Side-chain swaps in a nanobody against a bacteriocin immunity protein

The starting design was a 122-residue nanobody that sat against a mostly helical surface of a bacteriocin immunity protein from Thaumasiovibrio subtropicus, making most of its contacts through CDR3. All structures and outcomes here were computed from models of the interface, and none was measured.

Target sequence: TNMYDYLYEYTESEFLEAMRLLMVPGVSEQIGLTDYEFEKLSDHMTALIVRDVQHPLDIGLMYSTEHPHLNSSPEKLITEIKRHCEAERIPCFRKS

Starting nanobody: QVQLQESGGGSVQAGGSLTLSCAASGYTITKKNTGWFRQAPGKENEGVAAIRGSDGSTTYADSVKGRFTISRDNAKDTVYLRMNSLKPEDTAIYYCASGNPPLLSGIFARYWGQGTQVTVSS

Here is the predicted structure of the unmutated complex.
């Protein structure tokens, strides 16, 4: 999975694939990621989301247990990222 | 290879008790956080209780505080959930999961068990 420097370098599909590796049980093991690689990817995606989306929940966009409607699946998270970035005119996923 | 195996589920009457076990193999439980999660039919997966690997500190969802206790036996690499004063709304499949923080959020929990059914009847 590519570790681009900026949110806008990912297509929506590439971002979904990375988030599925992190969020869907078994996916990362099936492709043979080590614990180190998984942790490196999760740190990267966390930092990228916080920095580039600039969501008012900050790190809570991902980790808040009060917002499962936003963060309980990769698809819900992507939906909220797109909504917020569009509303704030922040560069978002690259068109494929 | 890392594996988590839940056991101890079953059916009980409201007010009853059960203890769930999560046996870990392929890693040492003091090196990762471990959480219990549950999913009732038609509902989102929710964090129930968690224990931090490094210091054994615990966190609980408000809905279970005072009724459930998470604990561990480091020599057996096993994490437990003692559930007292069970209610019908506790009916769910219970999963253990482990990974890097956060404790009650499952977002980046890498390893998951297959689940054990808990059914609480009125």

Numbering runs sequentially along each chain, without an antibody scheme. The binder's I107 and F108 lay on a largely hydrophobic patch around target M23 and Y63, while its R110 and Y111 met a polar region around target D35. Outside CDR3, binder K32 formed a salt bridge with target D35, binder E44 reached target S72 and K76, and binder W112 rested on target P25.

The first mutant swapped P to S at position 101, where the proline only grazed target Y63. It scored below the starting design. The serine packed against Y63, but binder R110 lost its hydrogen bond to target S28, so removing the rigid proline may have shifted the loop.

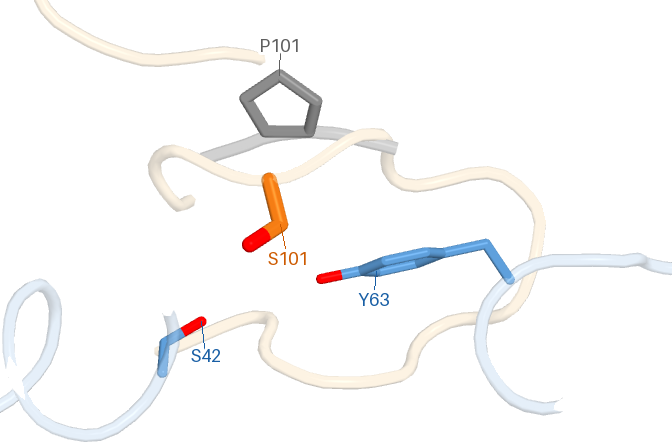
P to S at position 101 beside target S42 and Y63, with the old side chain gray, the new one orange and target residues blue. Only one of the repeated predictions is pictured each time, with dashes for its possible hydrogen bonds; the description keeps to bonds found in a majority of the models.

The next mutant combined N to E at position 100 with P to S at position 101. The old residues lightly touched target E39 and Y63, respectively. Predicted binding was much weaker than for the starting design, and no reliable pose emerged. Placing a negative charge beside E39 may have caused repulsion, though that swap was not tested alone.

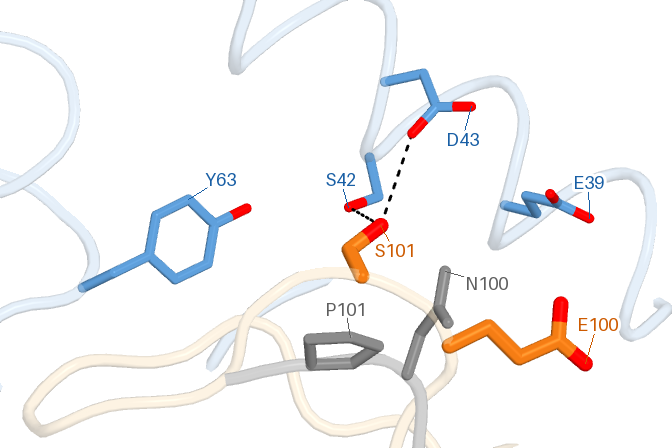
N to E at position 100 and P to S at position 101, with target E39, S42, D43 and Y63.

R to S at position 110 came with Y to N at position 111. The arginine had a salt bridge to target D35, hydrogen bonds to target S28 and the backbone of L33 and T34, and packing against target F38. The tyrosine lay against target E29 and D35 and hydrogen-bonded to the latter. This mutant scored far below the starting design and could not be placed with confidence. The shorter side chains probably could not span that network.

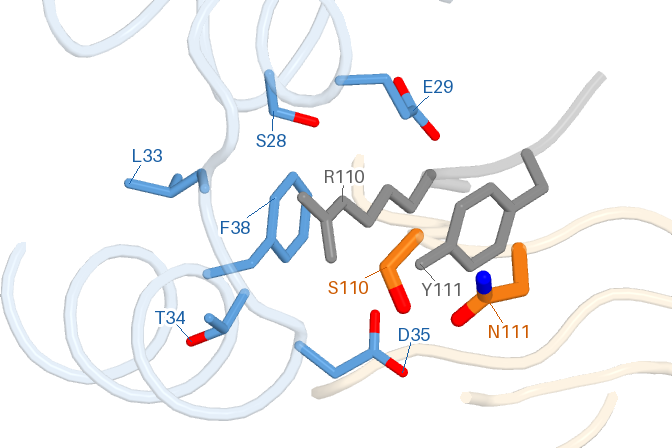
R to S at position 110 and Y to N at position 111, with target S28, E29, D35 and F38.

F to Y at position 108 added a hydroxyl to a ring that sat among target M19, L22, M23, S42 and Y63. In silico, the mutant greatly underperformed the starting design, and its pose was uncertain. The site probably fitted phenylalanine closely, leaving little room for a polar group that is costly to bury.

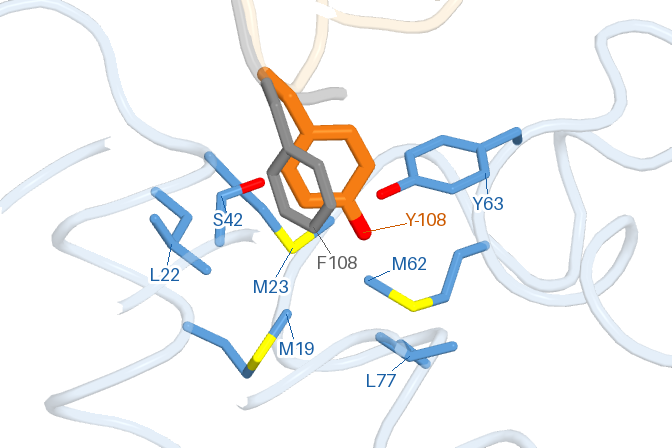
F to Y at position 108 among target M19, L22, M23, S42 and Y63.

Another mutant paired L to Y at position 104 with R to Q at position 110. The leucine brushed target T65, and the arginine held the network around target D35. The pair scored far below the starting design, with no dependable pose. Glutamine can hydrogen-bond but cannot form a salt bridge, which may explain the drop, although the bulkier tyrosine could have contributed.

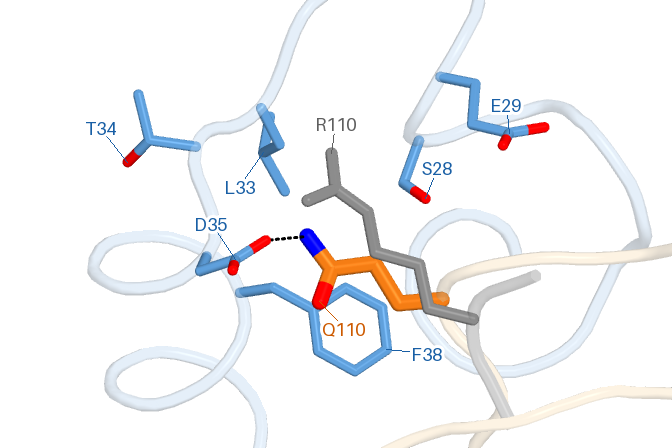
R to Q at position 110, with target S28, L33, T34, D35 and F38.

F to W at position 108 and R to K at position 110 kept an aromatic ring where the binder met target M23 and Y63, and a positive charge where it met target D35. Predicted binding was far weaker than for the starting design, and the model found no convincing arrangement. Tryptophan may have been too large, or lysine may have failed to replace the hydrogen bonds of arginine's flat guanidinium group.

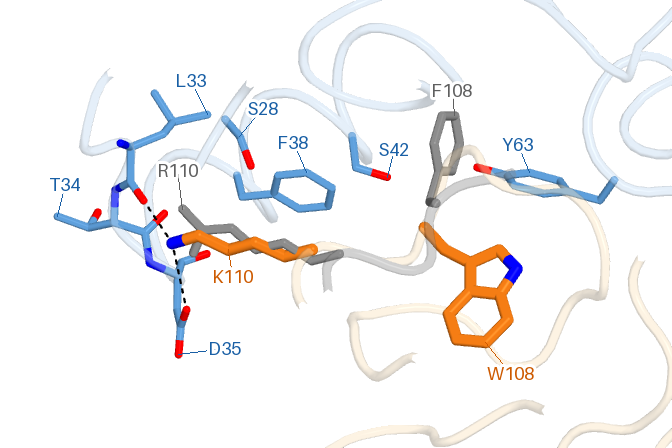
F to W at position 108 and R to K at position 110, with target D35, F38, S42 and Y63.

I to L at position 29, in CDR1, accompanied P to V at position 102. The isoleucine had no consistent target contact, and the proline leaned on target Y63. This mutant outperformed the starting design in silico by a wide margin and became the running best. Binder L29 still made no steady contact, V102 also leaned on target Y63, and binder K32 lost its salt bridge to target D35. These contacts do not explain the gain, though either swap might have helped the loops settle.

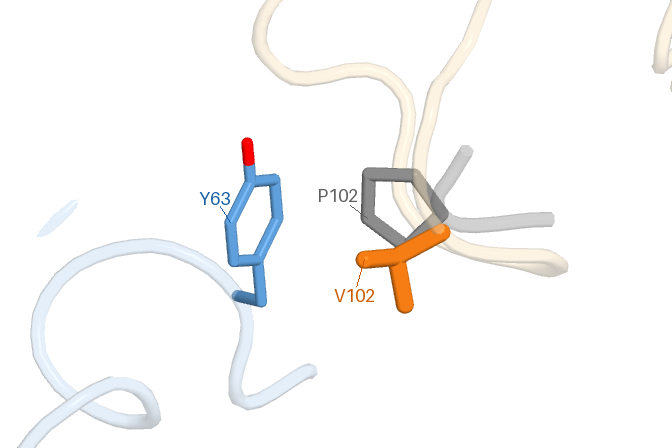
P to V at position 102 beside target Y63.

With L29 and V102 carried forward, the next swaps were P to L at position 101 and R to D at position 110. The proline skimmed target Y63, and the arginine still paired with target D35. The result scored far below the running best and had no trustworthy pose. Aspartate would put a short, negative side chain opposite D35, a likely penalty whatever the leucine did.

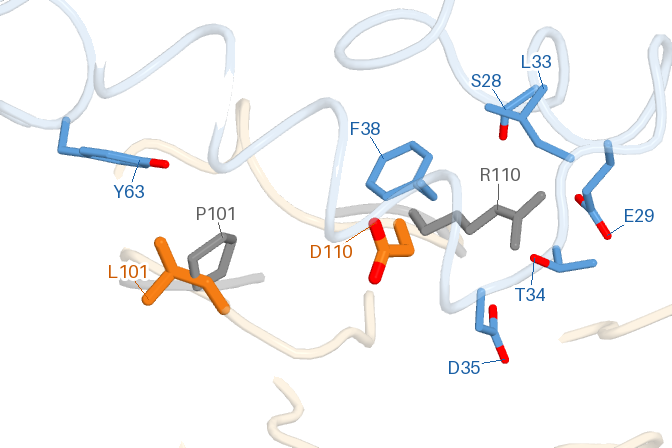
P to L at position 101 and R to D at position 110, laid onto the earlier design's pose, with target S28, D35, F38 and Y63.

A to V at position 109 was tried with Y to D at position 111. The alanine had no lasting contact, whereas the tyrosine lay across target E29 and D35. Against the running best, predicted binding was much weaker, and the pose was unresolved. Trading the ring for a carboxylate beside acidic residues was a plausible cause, but valine may also have strained the loop.

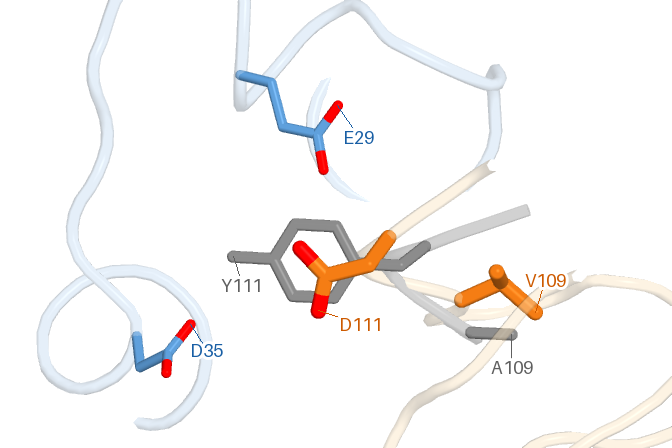
A to V at position 109 and Y to D at position 111, with target E29 and D35.

P to S at position 101 was then made alone on the running best, where the proline still only grazed target Y63. It scored above that design and was kept alongside L29 and V102. The serine again packed against Y63, this time without binder R110 losing its hydrogen bond to target S28. The same swap had hurt the starting design, so its effect apparently depended on the background, perhaps on having valine instead of proline next door.

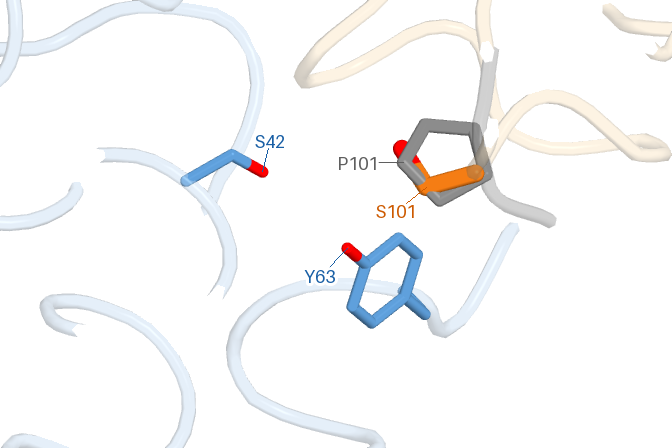
P to S at position 101, with target S42 and Y63.

From this new running best, S to K at position 105 was combined with A to S at position 109. The serine rested on target Y63, and the alanine now just reached target L22. The mutant underperformed heavily in silico and gave no reliable pose. A long, charged lysine may have fitted poorly beside Y63, or the new hydroxyl may have been unwelcome near L22.

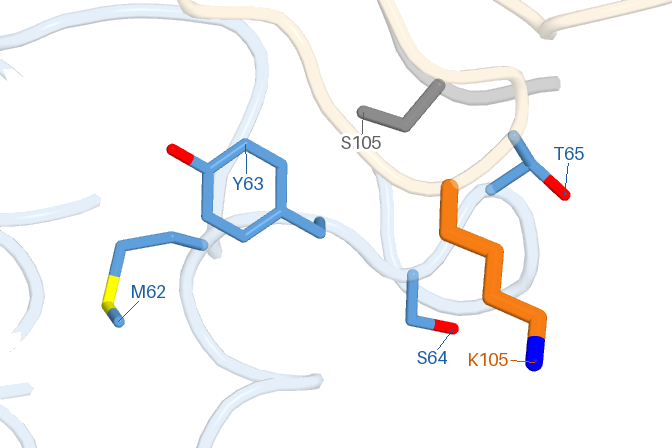
S to K at position 105, with target M62, Y63, S64 and T65.

G to H at position 99 went with N to G at position 100. The glycine lightly touched target E39, while the asparagine by now packed against E39 and hydrogen-bonded to it through its own backbone. This mutant scored far below the running best. The histidine packed on target D35 and F38 and bonded to the D35 backbone, and binder S101 and L103 gained contacts with target Y63. The new glycine, however, only brushed target F38 and S42. Losing the hold on E39, or changing the loop's flexibility, may have outweighed the added contacts.

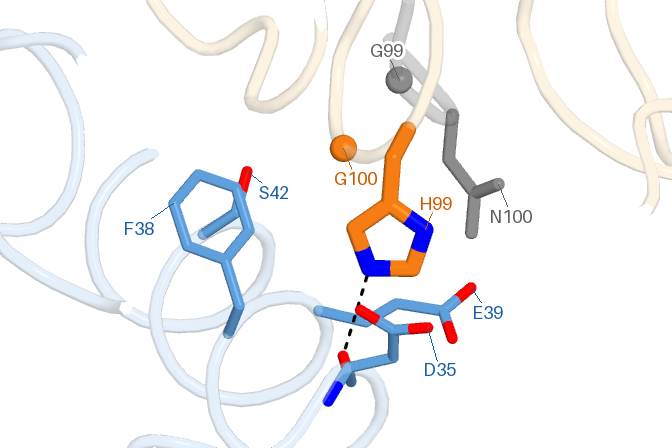
G to H at position 99 and N to G at position 100, with target D35, F38, E39 and S42.

F to I at position 108 replaced a ring that now contacted target M19, L22, M23, M62 and Y63. Predicted binding was far weaker than for the running best, with no clear placement. Isoleucine is hydrophobic too, but its smaller, branched shape probably could not fill the same space.

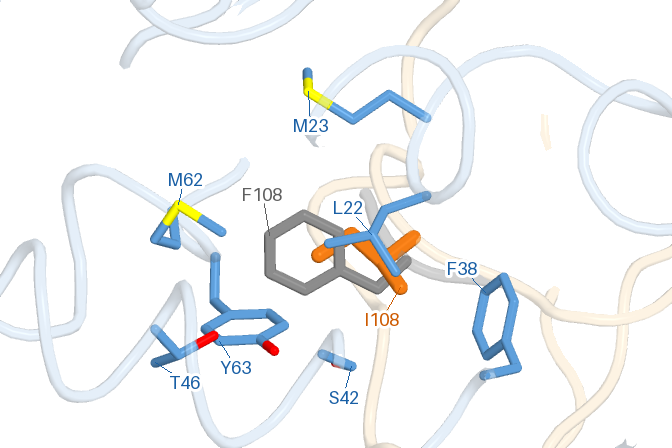
F to I at position 108 among target L22, M23, M62 and Y63.

F to L at position 108 put a differently branched side chain in place of that same ring. It also scored far below the running best and lacked a dependable pose. Together with the tyrosine and isoleucine results, this suggested that the site preferred a flat, nonpolar ring of phenylalanine's size.

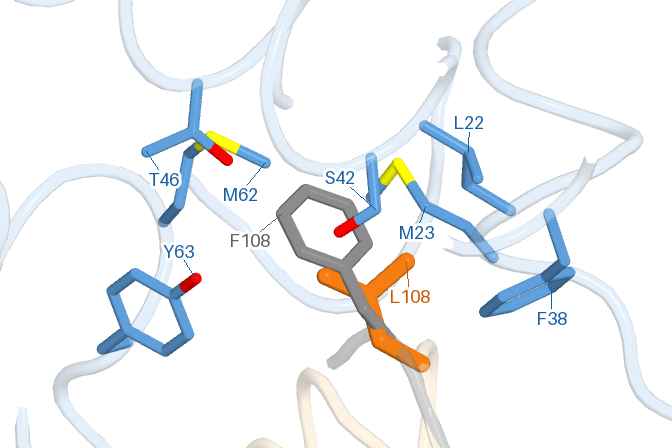
F to L at position 108 among target L22, M23, M62 and Y63.

R to L at position 110 and Y to W at position 111 replaced the binder's salt bridge and hydrogen-bond partners for target D35. The mutant greatly underperformed the running best in silico, and no convincing pose was found. Leucine lacks the charge and tryptophan the hydroxyl, so greasier side chains probably could not compensate on this polar surface.

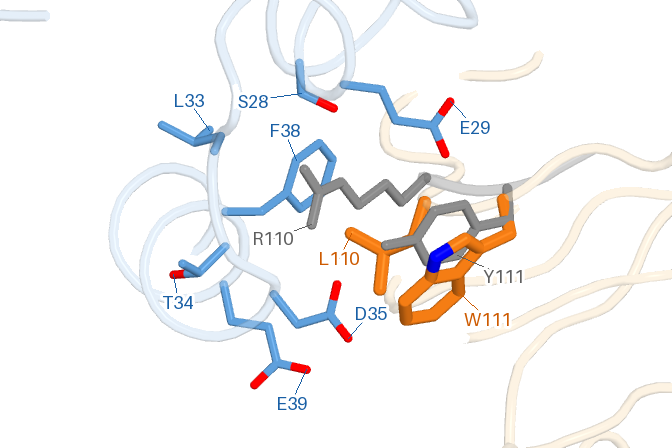
R to L at position 110 and Y to W at position 111, with target S28, E29, D35 and F38.

S to T at position 105 was paired with I to L at position 107. The serine touched target Y63, and the isoleucine lay on target M23, M62 and Y63. Predicted binding was much weaker than for the running best, and the pose was uncertain. An added methyl group or a shifted branch may have been enough to spoil a close fit.

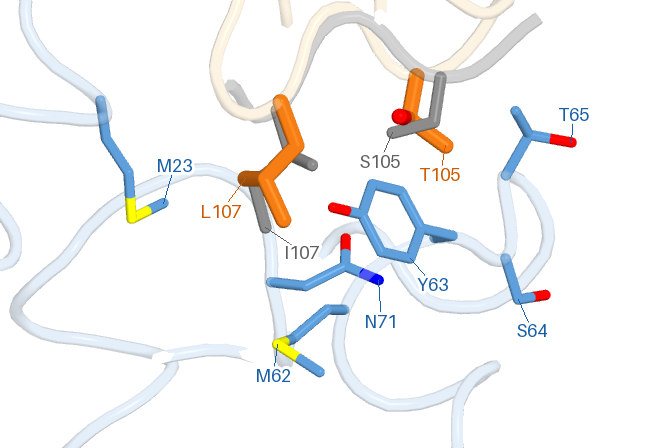
S to T at position 105 and I to L at position 107, with target M23, M62, Y63 and T65.

The best design overall carried I to L at position 29, P to S at position 101 and P to V at position 102. It scored far above the starting design, with a confidently predicted interface.

Final nanobody: QVQLQESGGGSVQAGGSLTLSCAASGYTLTKKNTGWFRQAPGKENEGVAAIRGSDGSTTYADSVKGRFTISRDNAKDTVYLRMNSLKPEDTAIYYCASGNSVLLSGIFARYWGQGTQVTVSS

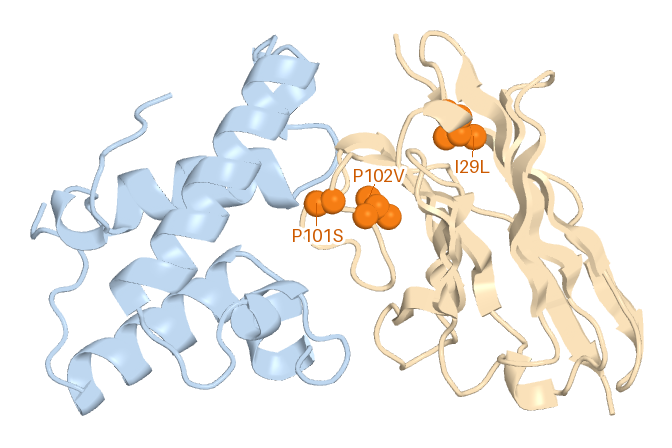
The whole final complex, with the target pale blue, the binder pale orange and side chains that differ from the start as orange spheres.

Against this target, the predictions favored a CDR3 that served both a hydrophobic patch and an acidic region. On the patch formed by target M19, L22, M23, M62 and Y63, they favored phenylalanine at binder position 108, flanked by isoleucine at 107 and a small serine at 105. Around target E29 and D35, they favored arginine at 110 for charge and hydrogen bonding and tyrosine at 111 for its ring and hydroxyl, with binder N100 holding target E39. Among these positions, only 108 was tested alone, so the others are less certain.

The predicted gains came from leaving those contacts in place, with binder L29 and V102 together and S101 only on that background. The changes to avoid were resizing or adding polarity to the ring at 108, giving up the arginine at 110, and pointing acidic side chains toward target E29, D35 or E39.